Tuning a nanobody against an archaeal MoaD family protein

The target, a MoaD family protein from a Candidatus Bathyarchaeota archaeon, has this sequence: MSVRVRVLLHANFRETVGKREIIEEINSNSTLRDILDKLAQKYGRDFKQIVDPGTGAISLEFLVSINGRIMRDANVKLNNDDVLILSIPVGGG

The starting nanobody has this one: QVQLQESGGGLVQPGGSLRLSCAASGSFVSYYLMGWYRQPPGKQREWVATILTDGPTYYADSVKGRFAISRDNAKNTVYLQMNDLKPEDTAVYYCNAQDVYSSSWGQGTQVTVSS

Structure prediction before any mutation:
């Protein structure tokens, strides 16, 4: 069985992929870590740097959200129709 | 710690419009990932819209093209403009402010779309 995730790309992720949005289909029970690994295989190293491979912690240098909620741990399950935003944190102006 | 207060909810007919406001105090809306969520009757809270600190906006598929999130830093306020409202938009709407350390919620404002 598979789930479908919308991946919304901002900053360098959008530039690397060349699109603002992509749709990824992944196996059921896949985690945020699994989709990020898939994106790293497809599009390169910019996606590999998001997660600490030993702990699954998301680097504070990146903004990763699922359905509007900022995630600190990539070991979370994805559900069908989840919306993932990949970007960088920016300071106030 | 930021405190959030929503306003602008009410009763509206299908096809109508409302603008929700989220006034912040104790900190600045420009420091956070600001968002709107809603909880329909008998359902779990669901994401509606997000505005990033540098301005880009994102929307759930169910509201895309009908709702617009915006931010006025001088008034320290975030808005949700809701157009072409439908009965399924009936919910309590919540404002949210997040950074990588914390998440703060308002108390909610009721929106009811009914003929």
């Amino acid at each position: 069985m598979s789930v479908r995730v919308r991946v919304l790309l901002h900053a360098n992720f959008r530039e690397t992929v060349g699109k603002r949005e992509i749709i990824e289909e992944i196996n059921s029970n896949s985690t945020l870590r699994d989709i990020l690994d898939k994106l790293a295989q497809k599009y390169g190293r910019d996606f590999k740097q998001i997660v600490d491979p030993g702990t699954g912690a998301i680097s504070l240098e990146f903004l990763v959200s699922i359905n509007g909620r900022i995630m600190r741990d990539a070991n979370v399950k994805l559900n069908n129709d989840d919306v993932l935003i990949l970007s960088i944190p920016v300071g106030g102006g | 710690q930021v405190q959030l207060q929503e306003s602008g909810g009410g009763l509206v007919q299908p096809g109508g419009s409302l603008r929700l406001s989220c006034a912040a105090s104790g900190s600045f809306v420009s420091y956070y990932l600001m968002g709107w969520y809603r909880q329909p009757p008998g359902k779990q809270r669901e994401w509606v819209a997000t505005i990033l600190t540098d301005g880009p906006t994102y929307y759930a598929d169910s509201v895309k093209g009908r709702f617009a999130i915006s931010r006025d830093n001088a008034k320290n306020t975030v808005y949700l403009q809701m157009n072409d409202l439908k009965p399924e938009d009936t919910a309590v709407y919540y404002c949210n402010a997040q950074d990588v350390y914390s998440s703060s919620w308002g108390q909610g404002t009721q929106v009811t779309v009914s003929s």

Residues are numbered sequentially along each chain, without an antibody scheme. The site spans target strand residues L8, H10, L63, V83 and I85, neighbouring loops that carry G68, I70 and V90, and the charged R6, R14, R20 and E21. The binder meets it with CDR1, CDR2, CDR3 and part of its framework. All complexes here are computed models, so every outcome is a prediction rather than a measurement. Each mutant is compared with the reference, the best design so far.

Does T53D/D54R, in CDR2, give better predicted affinity than the starting design has? No, about equal. Position 53 trades a hydrogen bond to the backbone of target V90 for one to G91. R54 stays against V90 but lacks the aspartate's hydrogen bond to target H10, while binder Y32 gains contacts. The gains and losses may cancel.

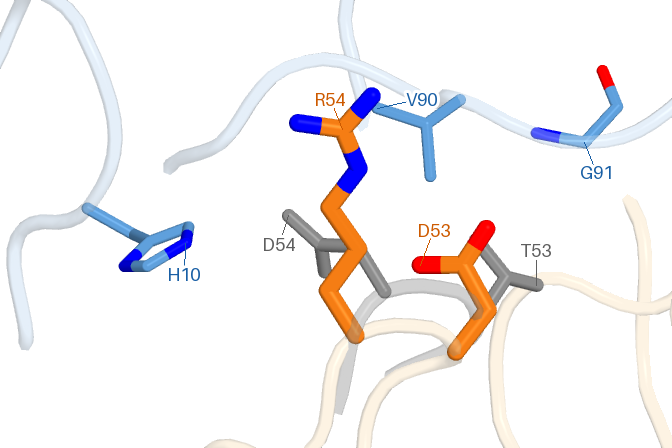
T53D/D54R near target H10, V90 and G91, with old side chains gray, new ones orange and target residues blue. Throughout, dashed lines are the polar contacts of just the one model drawn; some don't hold up in repeat predictions, and the text doesn't count them.

Does predicted binding drop with L52F, also in CDR2? No, it holds steady. The leucine rests on target H10, whereas the larger ring lies against target L63 and I85. Binder L33 loses L63 as Y32 picks it up, so hydrophobic contact seems mostly to be redistributed.

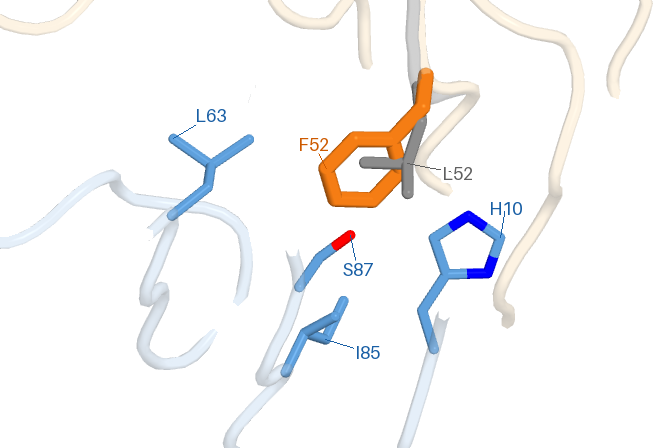
L52F with target H10, L63, I85 and S87.

Would D54H be worth keeping? Not especially; predicted binding barely changes. The histidine still touches target V90 but makes no hydrogen bond to target H10, which again looks dispensable.

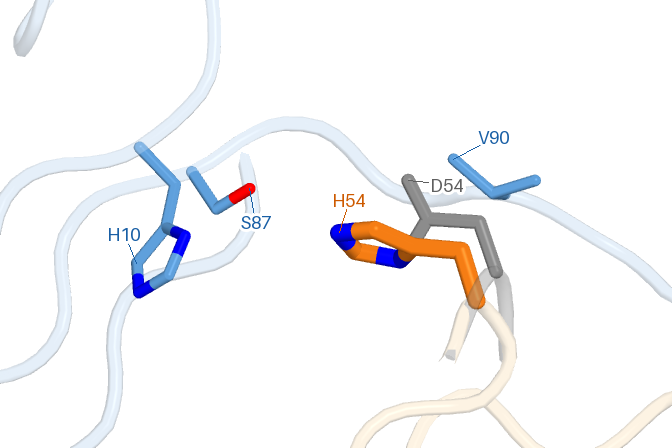
D54H with target H10, S87 and V90.

Does S30P, in CDR1, leave predicted binding unchanged? Yes, essentially. Proline restricts a loop's backbone, but neither residue holds a lasting contact with the target. Nearby Y32 gains contact with target I70 and P89, to no evident benefit.

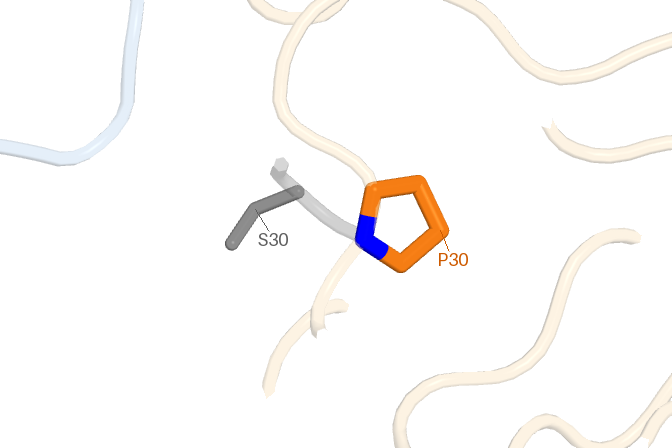
S30P, with the old binder laid onto the new pose and no target residue close enough to draw.

Would Y58R, in CDR2, make a stronger or a weaker candidate? Weaker, the model suggests. The tyrosine covers target L8 and I85. The arginine keeps L8 and reaches R20, but gives up I85 and brings positive charge close to target R14 and R20. The binder shifts, and its L33, W47 and D54 each lose a contact. Charge repulsion and poorer hydrophobic cover are plausible causes.

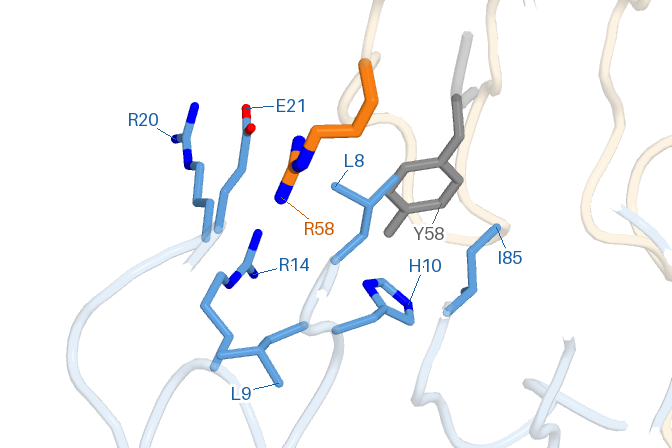
Y58R among target L8, H10, R14, R20 and I85.

Does Y59Q weaken or strengthen the predicted grip? Neither, to any real degree. This CDR2 tyrosine only grazes target R6, and the glutamine has no consistent contact, so there seems little to lose.

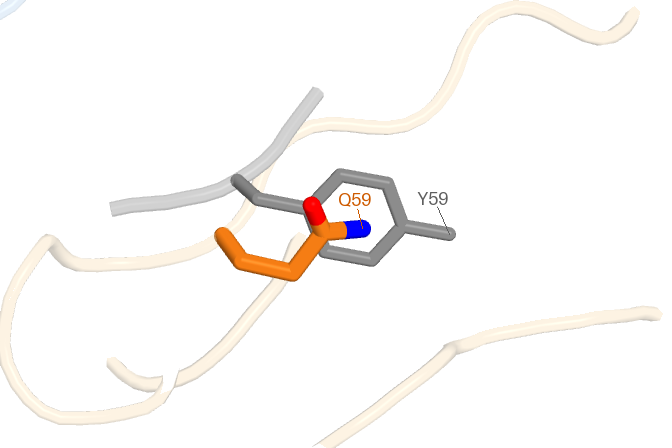
Y59Q, with no target residue close enough to draw.

Does D54T/P56N improve on the reference's predicted affinity? No, it is poorer. In the reference, D54 hydrogen-bonds to target H10 and P56 leans on the same histidine. The mutant cannot be placed reliably on the target. Losing both contacts, or the proline's stiffness, may unsettle CDR2, but neither change can be singled out.

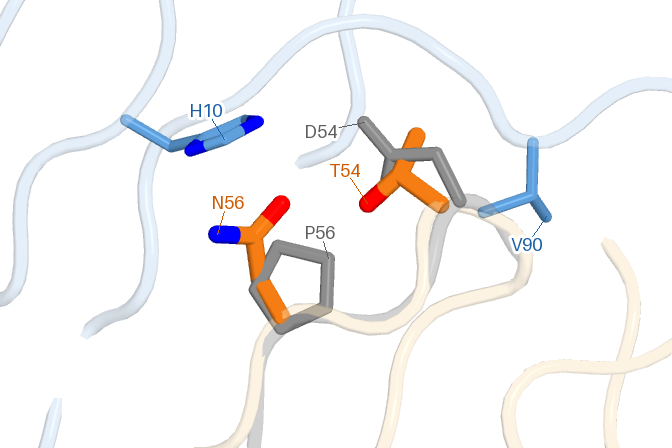
D54T/P56N with target H10 and V90.

Does modelled binding fall with Y58I/Y59F? No, it stays level. Isoleucine covers target L8 and I85 as tyrosine does, and F59 still only brushes target R6. Position 58 apparently needs no aromatic ring. The starting design remains the reference.

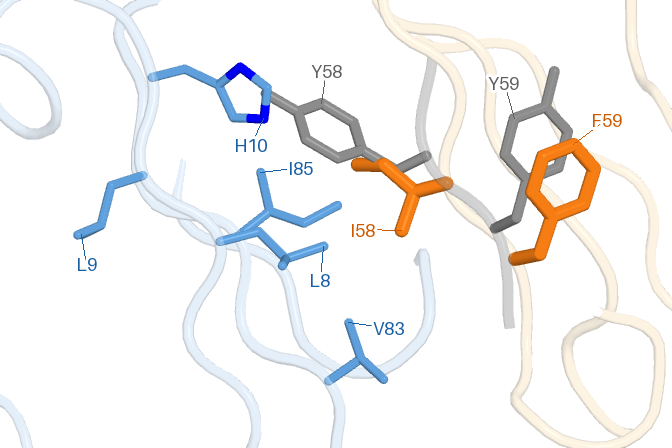
Y58I/Y59F with target L8, H10, V83 and I85.

Is D54L worth adopting? No, predicted binding declines. Leucine keeps the contact with target V90 and loses the hydrogen bond to H10, but so do the tolerated histidine and arginine. The contacts therefore do not explain the decline; perhaps this spot prefers a polar side chain.

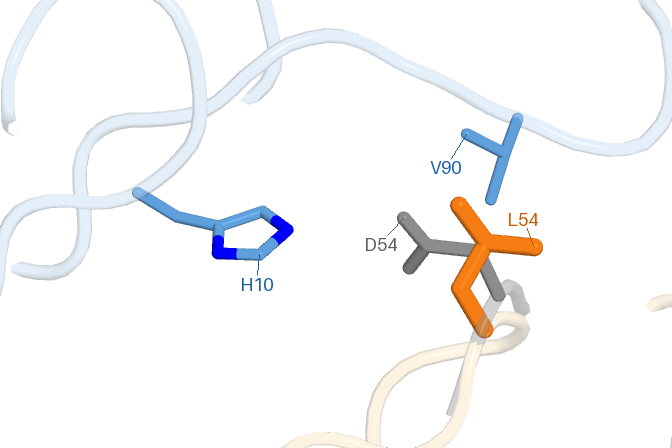
D54L with target H10 and V90.

Does Y58V leave computed binding where it is? No, it goes up, and this mutant becomes the reference. Valine covers target L8 and I85 with much less bulk than tyrosine. Elsewhere, binder L33, D54 and Q98 each lose an interaction, so the contacts offer no clear reason for the gain. The compact side chain may simply fit better, since the slightly larger isoleucine, tried with Y59F, brings no advantage.

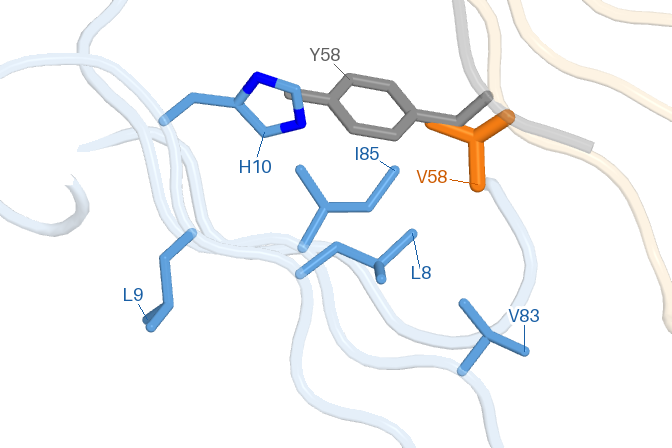
Y58V with target L8, H10, V83 and I85.

Is Y31N, in CDR1, a stronger or a weaker candidate than this new reference? Neither; it is predicted to be equivalent. The tyrosine lies against G92 in the target's glycine tail, which the shorter asparagine hardly reaches. That contact seems to matter little.

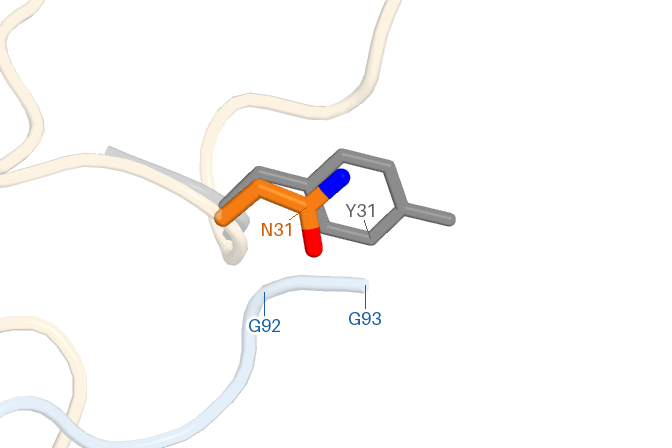
Y31N beside target G92 and G93.

With V58 in place, does L52F loosen or tighten the predicted grip? It tightens it greatly, and the reference now carries L52F/Y58V. Here the leucine touches target H10 and I85, while the phenylalanine settles on H10 alone, where one ring can pack against another. The binder shifts: its L33 moves from target I70 to L63 and I85, and its Y37 gains contact with target N67 as W47 leaves N67 and G68. The same change is neutral alongside Y58, so the smaller valine probably permits an arrangement that tyrosine does not.

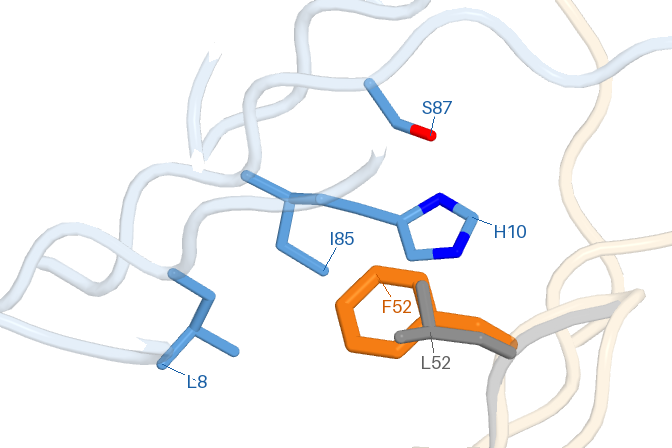
L52F with target L8, H10, I85 and S87, the old binder laid onto the new pose.

Does T50F/D54T, in CDR2, offer better predicted affinity? No, far poorer. T50 sits just within reach of target L8 and I85, and D54 again hydrogen-bonds to target H10 in this reference. The mutant has no dependable modelled position. A ring at 50 may crowd the interface, although D54T also appears in the earlier pair that could not be placed, and either change could be responsible.

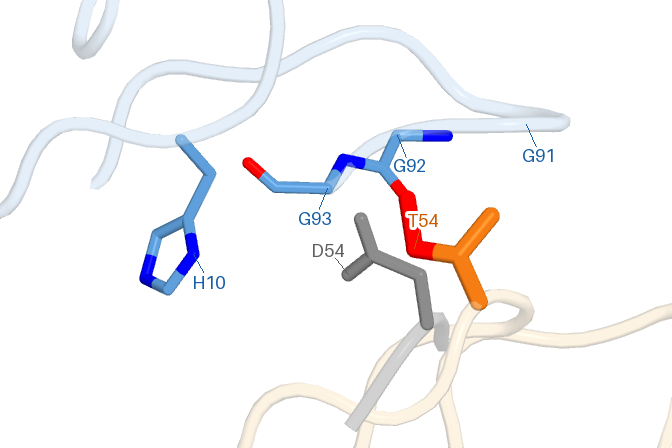
D54T with target H10, G91, G92 and G93.

Does predicted binding drop with T53I/T57I, both in CDR2? Yes, steeply. Position 53 merely swaps a faint contact with target H10 for one with V90, but position 57 loses its backbone hydrogen bond to target R20. The binder moves, pulling its L33 off target L63 and I85 and its Y37 off N67, while Y32 takes up L63, I70 and P89. Isoleucine has the same backbone groups as threonine, so the bond is presumably lost through altered loop shape or placement.

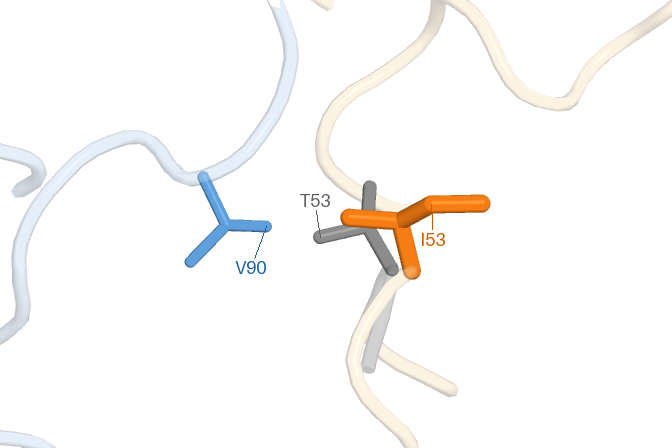
T53I near target V90, with the old binder laid onto the new pose.

Would T57E/Y59F be worth keeping? No, predicted binding declines sharply. E57 forms no lasting contact, and the backbone bond to target R20 disappears. Position 59 goes from skimming target E21 to skimming R6. The binder shifts, with the same exchange of L33 and Y37 contacts for Y32 contacts. Both of these mutants replace T57, which casts suspicion on that change without isolating it.

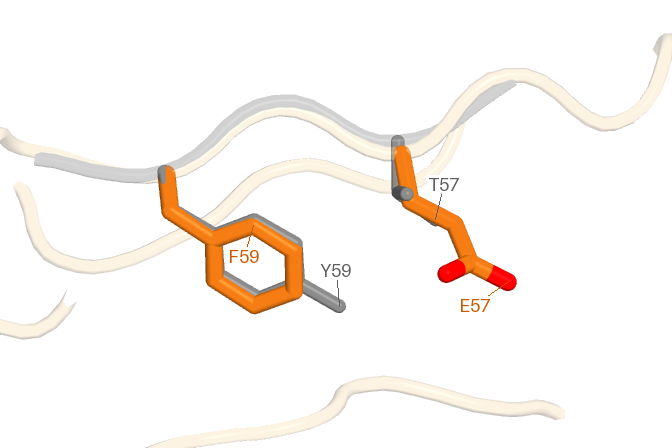
T57E/Y59F, with the old binder laid onto the new pose and no target residue close enough to draw.

Does Y31N/P56E leave predicted binding unchanged? No, it rises, and both changes are kept. Position 31 has no persistent contact before or after. In CDR2, P56 scarcely meets target R20, whereas the longer, negative glutamate packs against target R14 and R20 and forms salt bridges with both. Binder T53 also settles against target V90. Since Y31N alone is neutral on an earlier reference, the salt bridges are the likelier source of the gain.

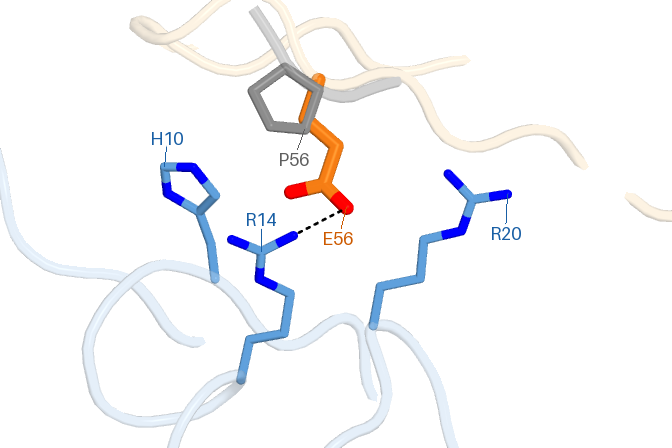
P56E with target H10, R14 and R20.

The best design overall is Y31N/L52F/P56E/Y58V, confidently modelled and predicted to bind far better than the start: QVQLQESGGGLVQPGGSLRLSCAASGSFVSNYLMGWYRQPPGKQREWVATIFTDGETVYADSVKGRFAISRDNAKNTVYLQMNDLKPEDTAVYYCNAQDVYSSSWGQGTQVTVSS

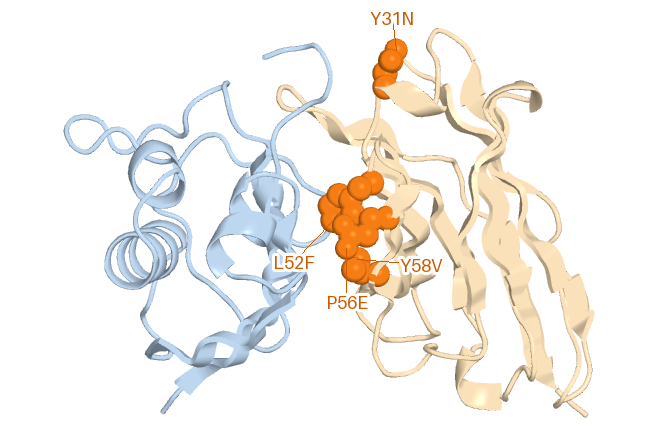
The final complex, with the target pale blue, the binder pale orange and side chains that differ from the start as orange spheres.

For this target, the predictions favor hydrophobic cover of the strand surface: a compact valine at binder position 58 over target L8, paired with phenylalanine at 52 against H10, while L33 covers L63 and I85. Around that patch they favor complementary charge, with E56 facing target R14 and R20, D61 facing R6 and K64 facing E21. Binder Y37, W47 and CDR3 also carry the modelled interface, with Y37 and CDR3 hydrogen-bonding to the target loop from G68 to R72, though none is varied here.

The predictions argue against positive charge at binder position 58, near the target's arginines, and against leucine at 54, where aspartate or histidine serves. Less certainly, because the evidence comes from paired changes, they favor keeping T57 and a small residue at 50, and avoiding threonine at 54. Positions 30, 31 and 59 appear to contribute little.